Client: This target, an ArnR1-like winged helix-turn-helix protein from Sulfuracidifex, offers a helical surface that mixes greasy and aromatic side chains with charged ones. How does a binder cover the first kind while accommodating the second?

The target sequence is: MNRCRHDIVMDILISIKNGRRKITEICTSSNLPVDRGKKILDEMCRQGLVLNVNGEFRLSSKGYSWLEIYNMVEQYLTGGDEV

The starting minibinder, 94 residues long, is: QREGFLDTIIDLIDRAKDRAEDLDEDAREFLERKARRLKREAKRLKRAVERGKFTEEDKERLRAVARNLMVYESALYDIKKNGSDPEDYYPWFN

Predicted structure:
Amino acid sequence: MNRCRHDIVMDILISIKNGRRKITEICTSSNLPVDRGKKILDEMCRQGLVLNVNGEFRLSSKGYSWLEIYNMVEQYLTGGDEV
Amino acid sequence: QREGFLDTIIDLIDRAKDRAEDLDEDAREFLERKARRLKREAKRLKRAVERGKFTEEDKERLRAVARNLMVYESALYDIKKNGSDPEDYYPWFN
Repeated sequence: MNRCRHDIVMDILISIKNGRRKITEICTSSNLPVDRGKKILDEMCRQGLVLNVNGEFRLSSKGYSWLEIYNMVEQYLTGGDEV
Repeated sequence: QREGFLDTIIDLIDRAKDRAEDLDEDAREFLERKARRLKREAKRLKRAVERGKFTEEDKERLRAVARNLMVYESALYDIKKNGSDPEDYYPWFN
């Protein structure tokens, strides 16, 4: 099972949406070593997807918008595909 | 329309493309190629929905379109704000 970079980013966003806020919780939920997760989270902060407040990560409005796209797709695939 | 969801995705791609207009030629061409690819795939998926032939592979392709659109947005932001090299985003697509 091989995750590409954007799959990892989505796992991180989902983890934070589900209430994980500290790097260890996020990395555990995303199946990442802490050193790698920290680098990825730092890049996501630079890209404006997440906010880092003294080591506690929150979704930005952009991060929520990206999750909205993902949730729309998942909802469409499960709810609108009844045939 | 029952395929209106794919129209929404196509519109998001078009809006993202519009935001790339002010980039220098090389960066703009890179992102335009990615936007064209995403739009073609979204239109293919829309046609599959219209014909009632939306397969398991098509579901994965739609998920991939969503992921690549998010990568597009990040690349656009970073190029505009930081002057990043478009080639740094090759591993993020697909």

Consultant: This one relies mostly on its helix 3, with help from helix 1 and two loop residues. They meet the target's hydrophobic M10, W66, I69, M72, V73, Y76 and L77, along with its polar H6, D7, Q47 and E74. Every structure and binding change here is computed, with nothing measured at the bench.

Client: What does the mutation K59L, in the binder's helix 3, do?

Consultant: It gives a poorer predicted binder than the start. Binder K59 rests against target L77, and leucine might seem a natural partner there. But the variant has no reliable bound arrangement, so its contacts cannot explain the loss.

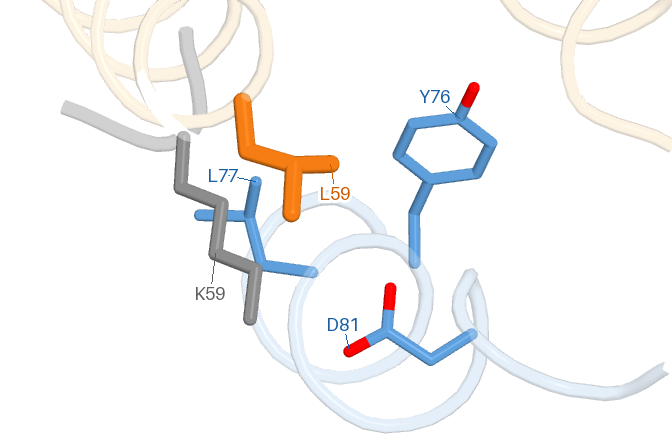
Binder K59L beside target Y76, L77 and D81, with the old side chain gray, the new one orange and target residues blue. These views use one predicted model apiece and draw its polar contacts as dashes; the description keeps to bonds found in a majority of the models.

Client: And A66K, further along that helix?

Consultant: The calculation disfavors it. Binder A66 only grazes target I69 and V73, and with lysine the binder's placement becomes uncertain. Putting a charge against those nonpolar groups probably strips water from it without supplying a partner.

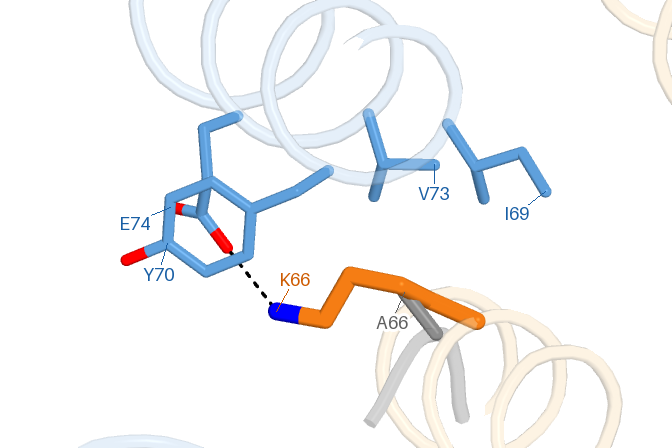
Binder A66K with target I69, Y70, V73 and E74.

Client: What about R63G, also in helix 3?

Consultant: The modelled interaction gets weaker. Binder R63 forms a salt bridge with target E74 and leans on L77. No trustworthy complex emerges for glycine, which has no side chain for either job and may also loosen the helix.

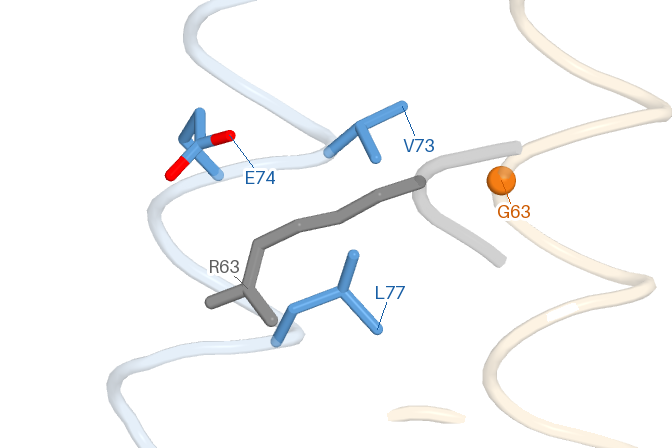
Binder R63G with target V73, E74 and L77.

Client: Suppose helix 3 takes R63K together with Y77F.

Consultant: That pair is disfavored. Lysine keeps the charge facing target E74 but has a shorter reach, while phenylalanine removes the hydroxyl from binder Y77, which lies against target Q47. The new geometry is unresolved, and neither mutation can be blamed alone.

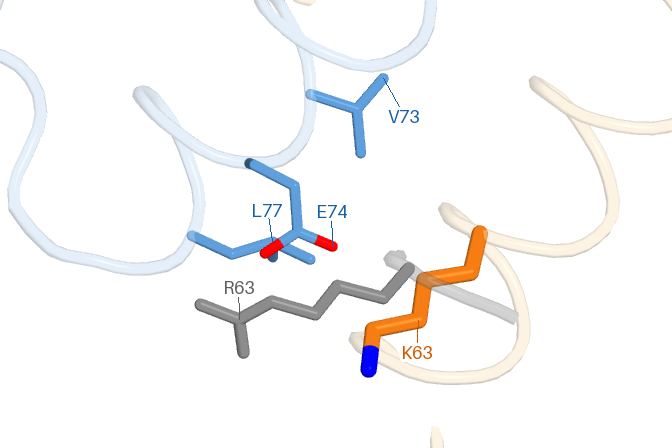
Binder R63K with target V73, E74 and L77.

Client: How about L62M with E73I, on the same helix?

Consultant: This variant is a poorer predicted binder. Binder L62 nestles among target V73, Y76 and L77, and binder E73 touches target W66. One mutation adds flexibility and the other removes a charge, but without a dependable complex or separate variants, their effects stay entangled.

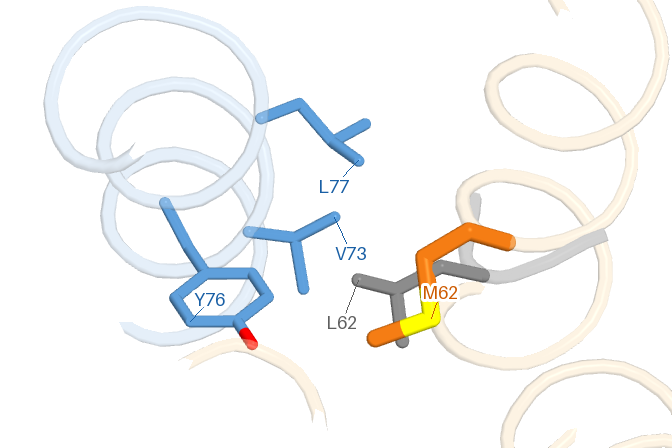
Binder L62M with target V73, Y76 and L77.

Client: What happens with R63Y plus Y89E, in helix 4?

Consultant: Predicted binding weakens, and the docking is uncertain. Tyrosine cannot reproduce the salt bridge to target E74, while binder Y89 only brushes target Q47 to begin with. Every variant replacing R63 so far loses ground, which suggests arginine matters, though only glycine tests that alone.

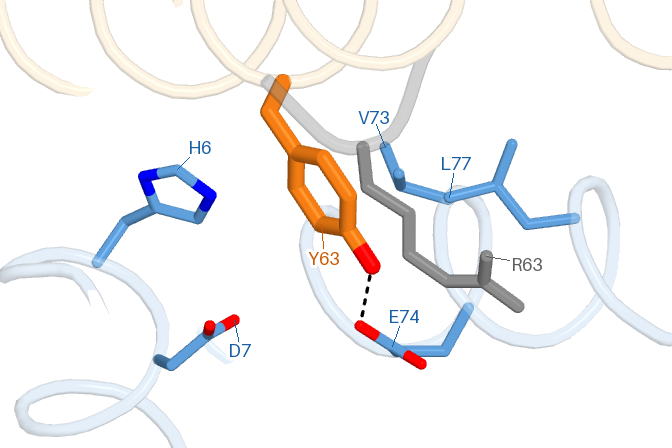
Binder R63Y with target H6, D7, V73, E74 and L77.

Client: And L62D by itself?

Consultant: It is disfavored, so the start remains the running best. No convincing bound position appears. The likely cause is that a short, charged aspartate poorly replaces leucine against the hydrophobic patch of target V73, Y76 and L77.

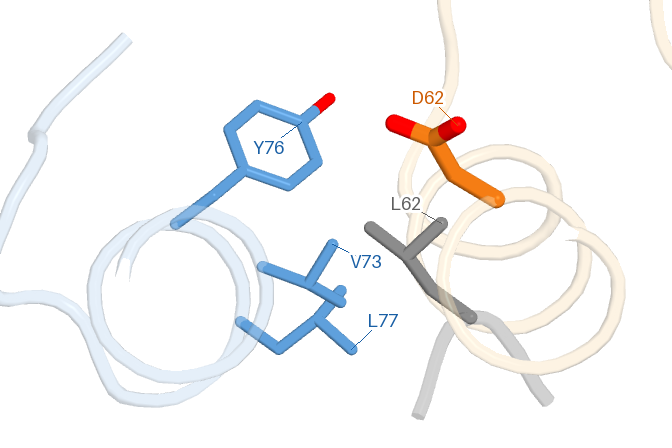
Binder L62D with target V73, Y76 and L77.

Client: What does the charge reversal E73K do in helix 3?

Consultant: The modelled interaction is essentially unchanged, and the mutation is not kept. The side chain trades target W66 for I69, while binder V71 loses target H6. In this background, the position seems to tolerate either charge.

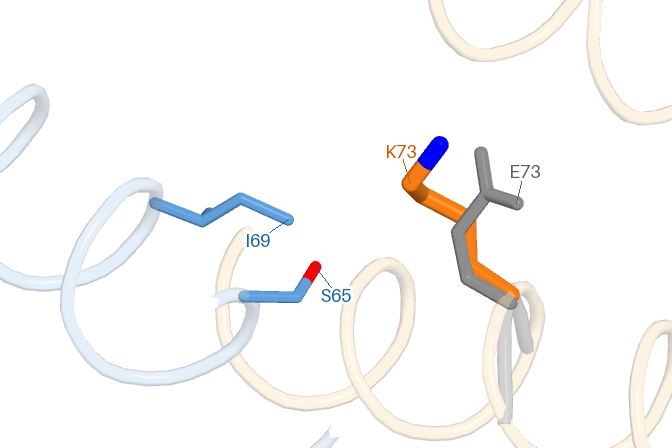
Binder E73K near target S65 and I69, with the old binder laid onto the new pose.

Client: Over in helix 1, what about F5I?

Consultant: That makes a better predicted binder and becomes the running best. Binder F5 touches target M72, V73 and Y76, and isoleucine keeps the first two. Binder L6 also loses Y76, but binder L69 gains target W66 and binder Y77 gains target G48. A smaller hydrophobic group may let helix 3 settle more closely.

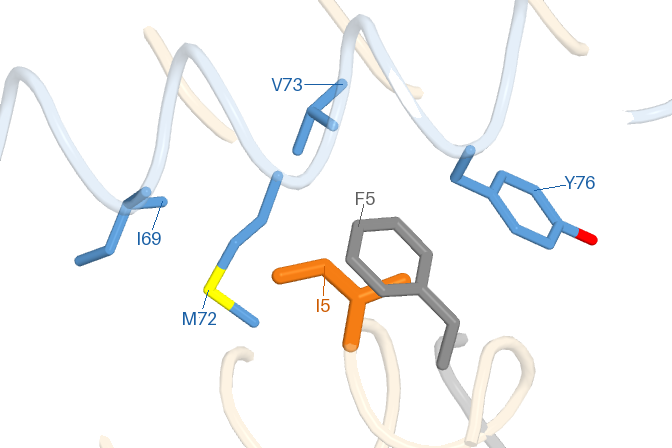
Binder F5I with target I69, M72, V73 and Y76.

Client: On top of that, how does the loop mutation P91D fare?

Consultant: The calculation favors it, and it is carried forward. Neither residue has a lasting contact with the target, so the effect looks indirect. Binder N82 gains a hydrogen bond to the backbone of target R46, while binder V71 leaves target H6. Removing proline's rigid ring may let this end of the binder adjust.

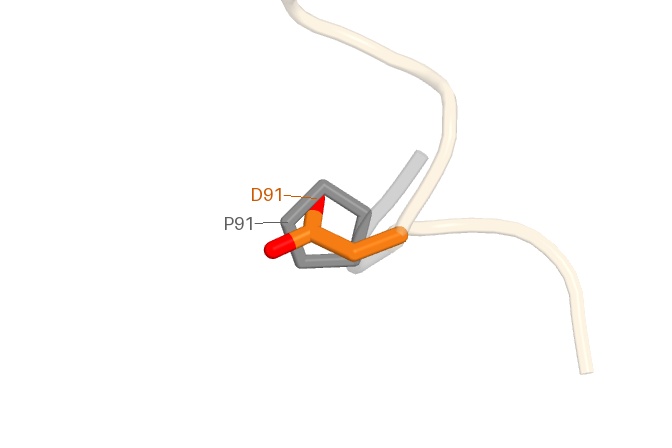
Binder P91D, with no target residue near enough to draw.

Client: What about A66F and R67K in helix 3, combined with D88L in helix 4?

Consultant: The modelled interaction gets stronger, and all three join the running best. Binder A66 offers a backbone hydrogen bond to target Y70, whereas F66 spreads across target W66, I69, Y70 and V73. Binder K67 keeps arginine's contact with target H6 and restores a salt bridge to D7. Position 88 makes no persistent contact either way, and binder L62 loses target V73.

An aromatic ring plausibly suits this greasy patch where the earlier lysine does not, but no variant isolates its contribution.

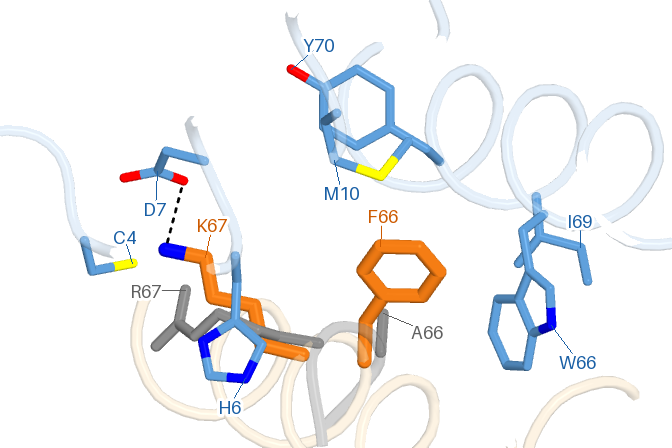
Binder A66F and R67K with target H6, D7, M10, W66, I69 and Y70.

Client: Back in helix 1, what does I5L do?

Consultant: It is favored and becomes the running best. Leucine holds on to target M72 and V73 and also reaches Y76, although binder K67 loses its salt bridge to target D7. The two side chains are the same size, so branching probably accounts for the different fit.

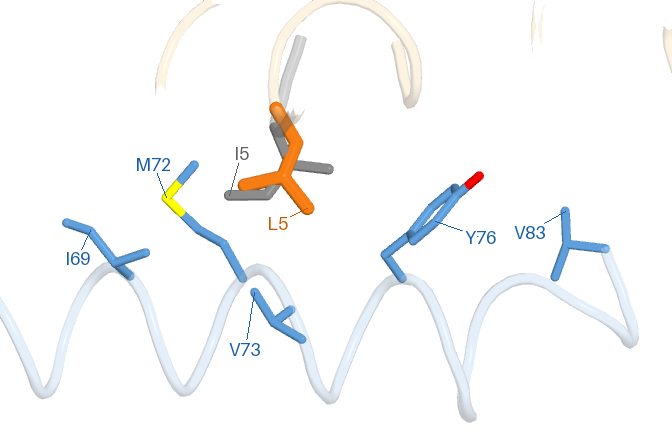
Binder I5L with target I69, M72, V73, Y76 and V83.

Client: And reversing that with L5I, while adding E73D in helix 3?

Consultant: The result is a better predicted binder, and both are kept. Binder I5 now touches target M72, V73 and Y76, just as leucine does, and binder L12 regains target I69. Binder E73 by this stage pairs with target K62 and lies against W66. The shorter aspartate preserves both contacts and adds a hydrogen bond to W66.

This variant differs from the one before I5L only by E73D and surpasses it, so aspartate helps in that background, perhaps by positioning its carboxylate for both partners.

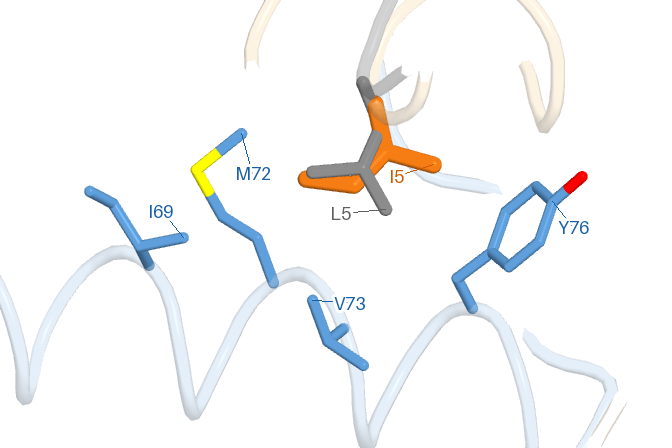
Binder L5I with target I69, M72, V73 and Y76.

Client: What about R2K, near the start of helix 1?

Consultant: Predicted binding stays about level, so arginine remains. Binder R2 rests on target Y76, while lysine finds no stable partner. That contact apparently contributes little.

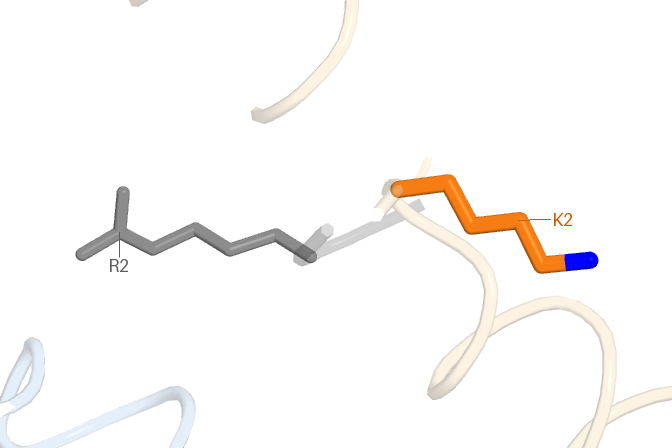
Binder R2K, with the old binder laid onto the new pose and no target residue near enough to draw.

Client: How does M70V in helix 3 fare?

Consultant: The modelled interaction weakens, and the mutation is dropped. Binder M70 reaches target M10, L49 and W66, but valine reaches only W66. Binder F66 picks up target M10 and binder K67 regains target D7, while binder L12 loses target I69. Valine is probably too short to fill methionine's space.

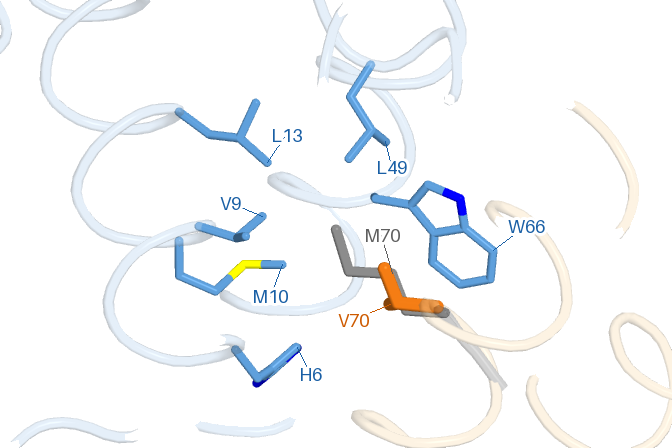
Binder M70V with target H6, V9, M10, L13, L49 and W66.

Client: And M70V together with N68Q and S74G, all in helix 3?

Consultant: This variant roughly ties with the running best, which stays in place. Binder Q68 touches target H6, where asparagine has no regular contact. Binder V70 keeps target L49 and W66 but misses M10, and G74 only skims target Q47 and K62, whereas serine sits against Q47.

Elsewhere, binder R63 adds packing against target E74, F66 swaps target H6 for M10, and K67 pairs with target D7. Binder L12 and F54 lose target I69 and Y76, respectively. The two added mutations seem to offset valine's cost, though their shares are unknown.

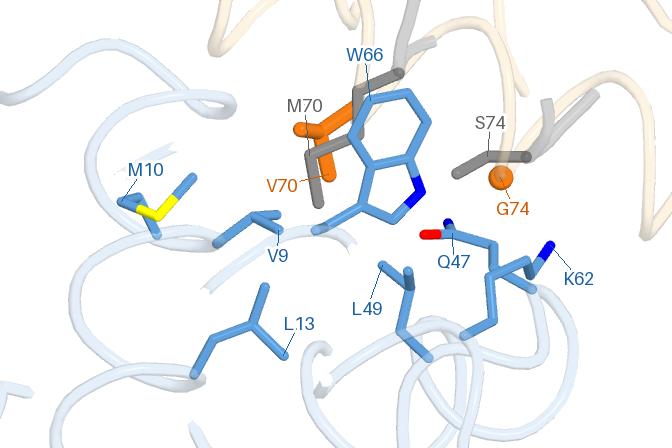
Binder M70V and S74G with target M10, Q47, L49, K62 and W66.

Client: Which design is best overall?

Consultant: The one carrying F5I, A66F, R67K, E73D, D88L and P91D. It is a far better predicted binder than the start, and its interface is modelled with confidence.

Its sequence is: QREGILDTIIDLIDRAKDRAEDLDEDAREFLERKARRLKREAKRLKRAVERGKFTEEDKERLRAVFKNLMVYDSALYDIKKNGSDPELYYDWFN

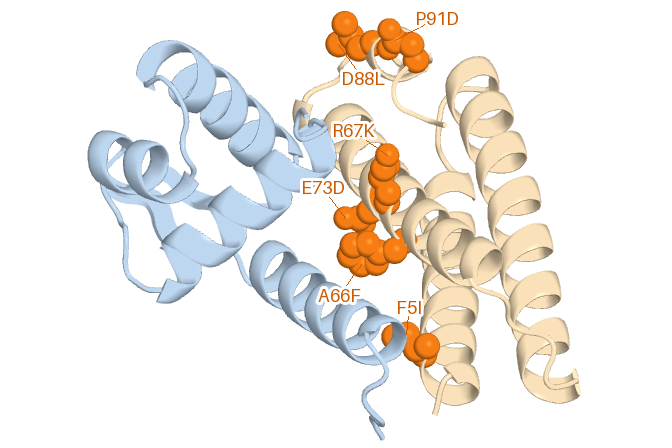
The whole final complex, with the target pale blue, the binder pale orange and side chains that differ from the start as orange spheres.

Client: So what does this target want from a binder?

Consultant: The predictions favor a hydrophobic center with well-placed polar groups around it. That means isoleucine or leucine at binder position 5 against target M72, V73 and Y76, leucine at 62 against target Y76 and L77, and methionine's long reach at 70 toward target M10, L49 and W66. Phenylalanine at 66 covers target W66, I69 and Y70, though its support comes jointly with R67K and D88L.

Around that center, they favor binder R63 paired with target E74, binder D73 meeting target K62 and W66, lysine retained at 59, and aspartate over proline at loop position 91. They disfavor aspartate at 62 or lysine at 66, where charge faces a greasy surface, as well as removing the side chain at 63 or shortening 70 to valine on its own.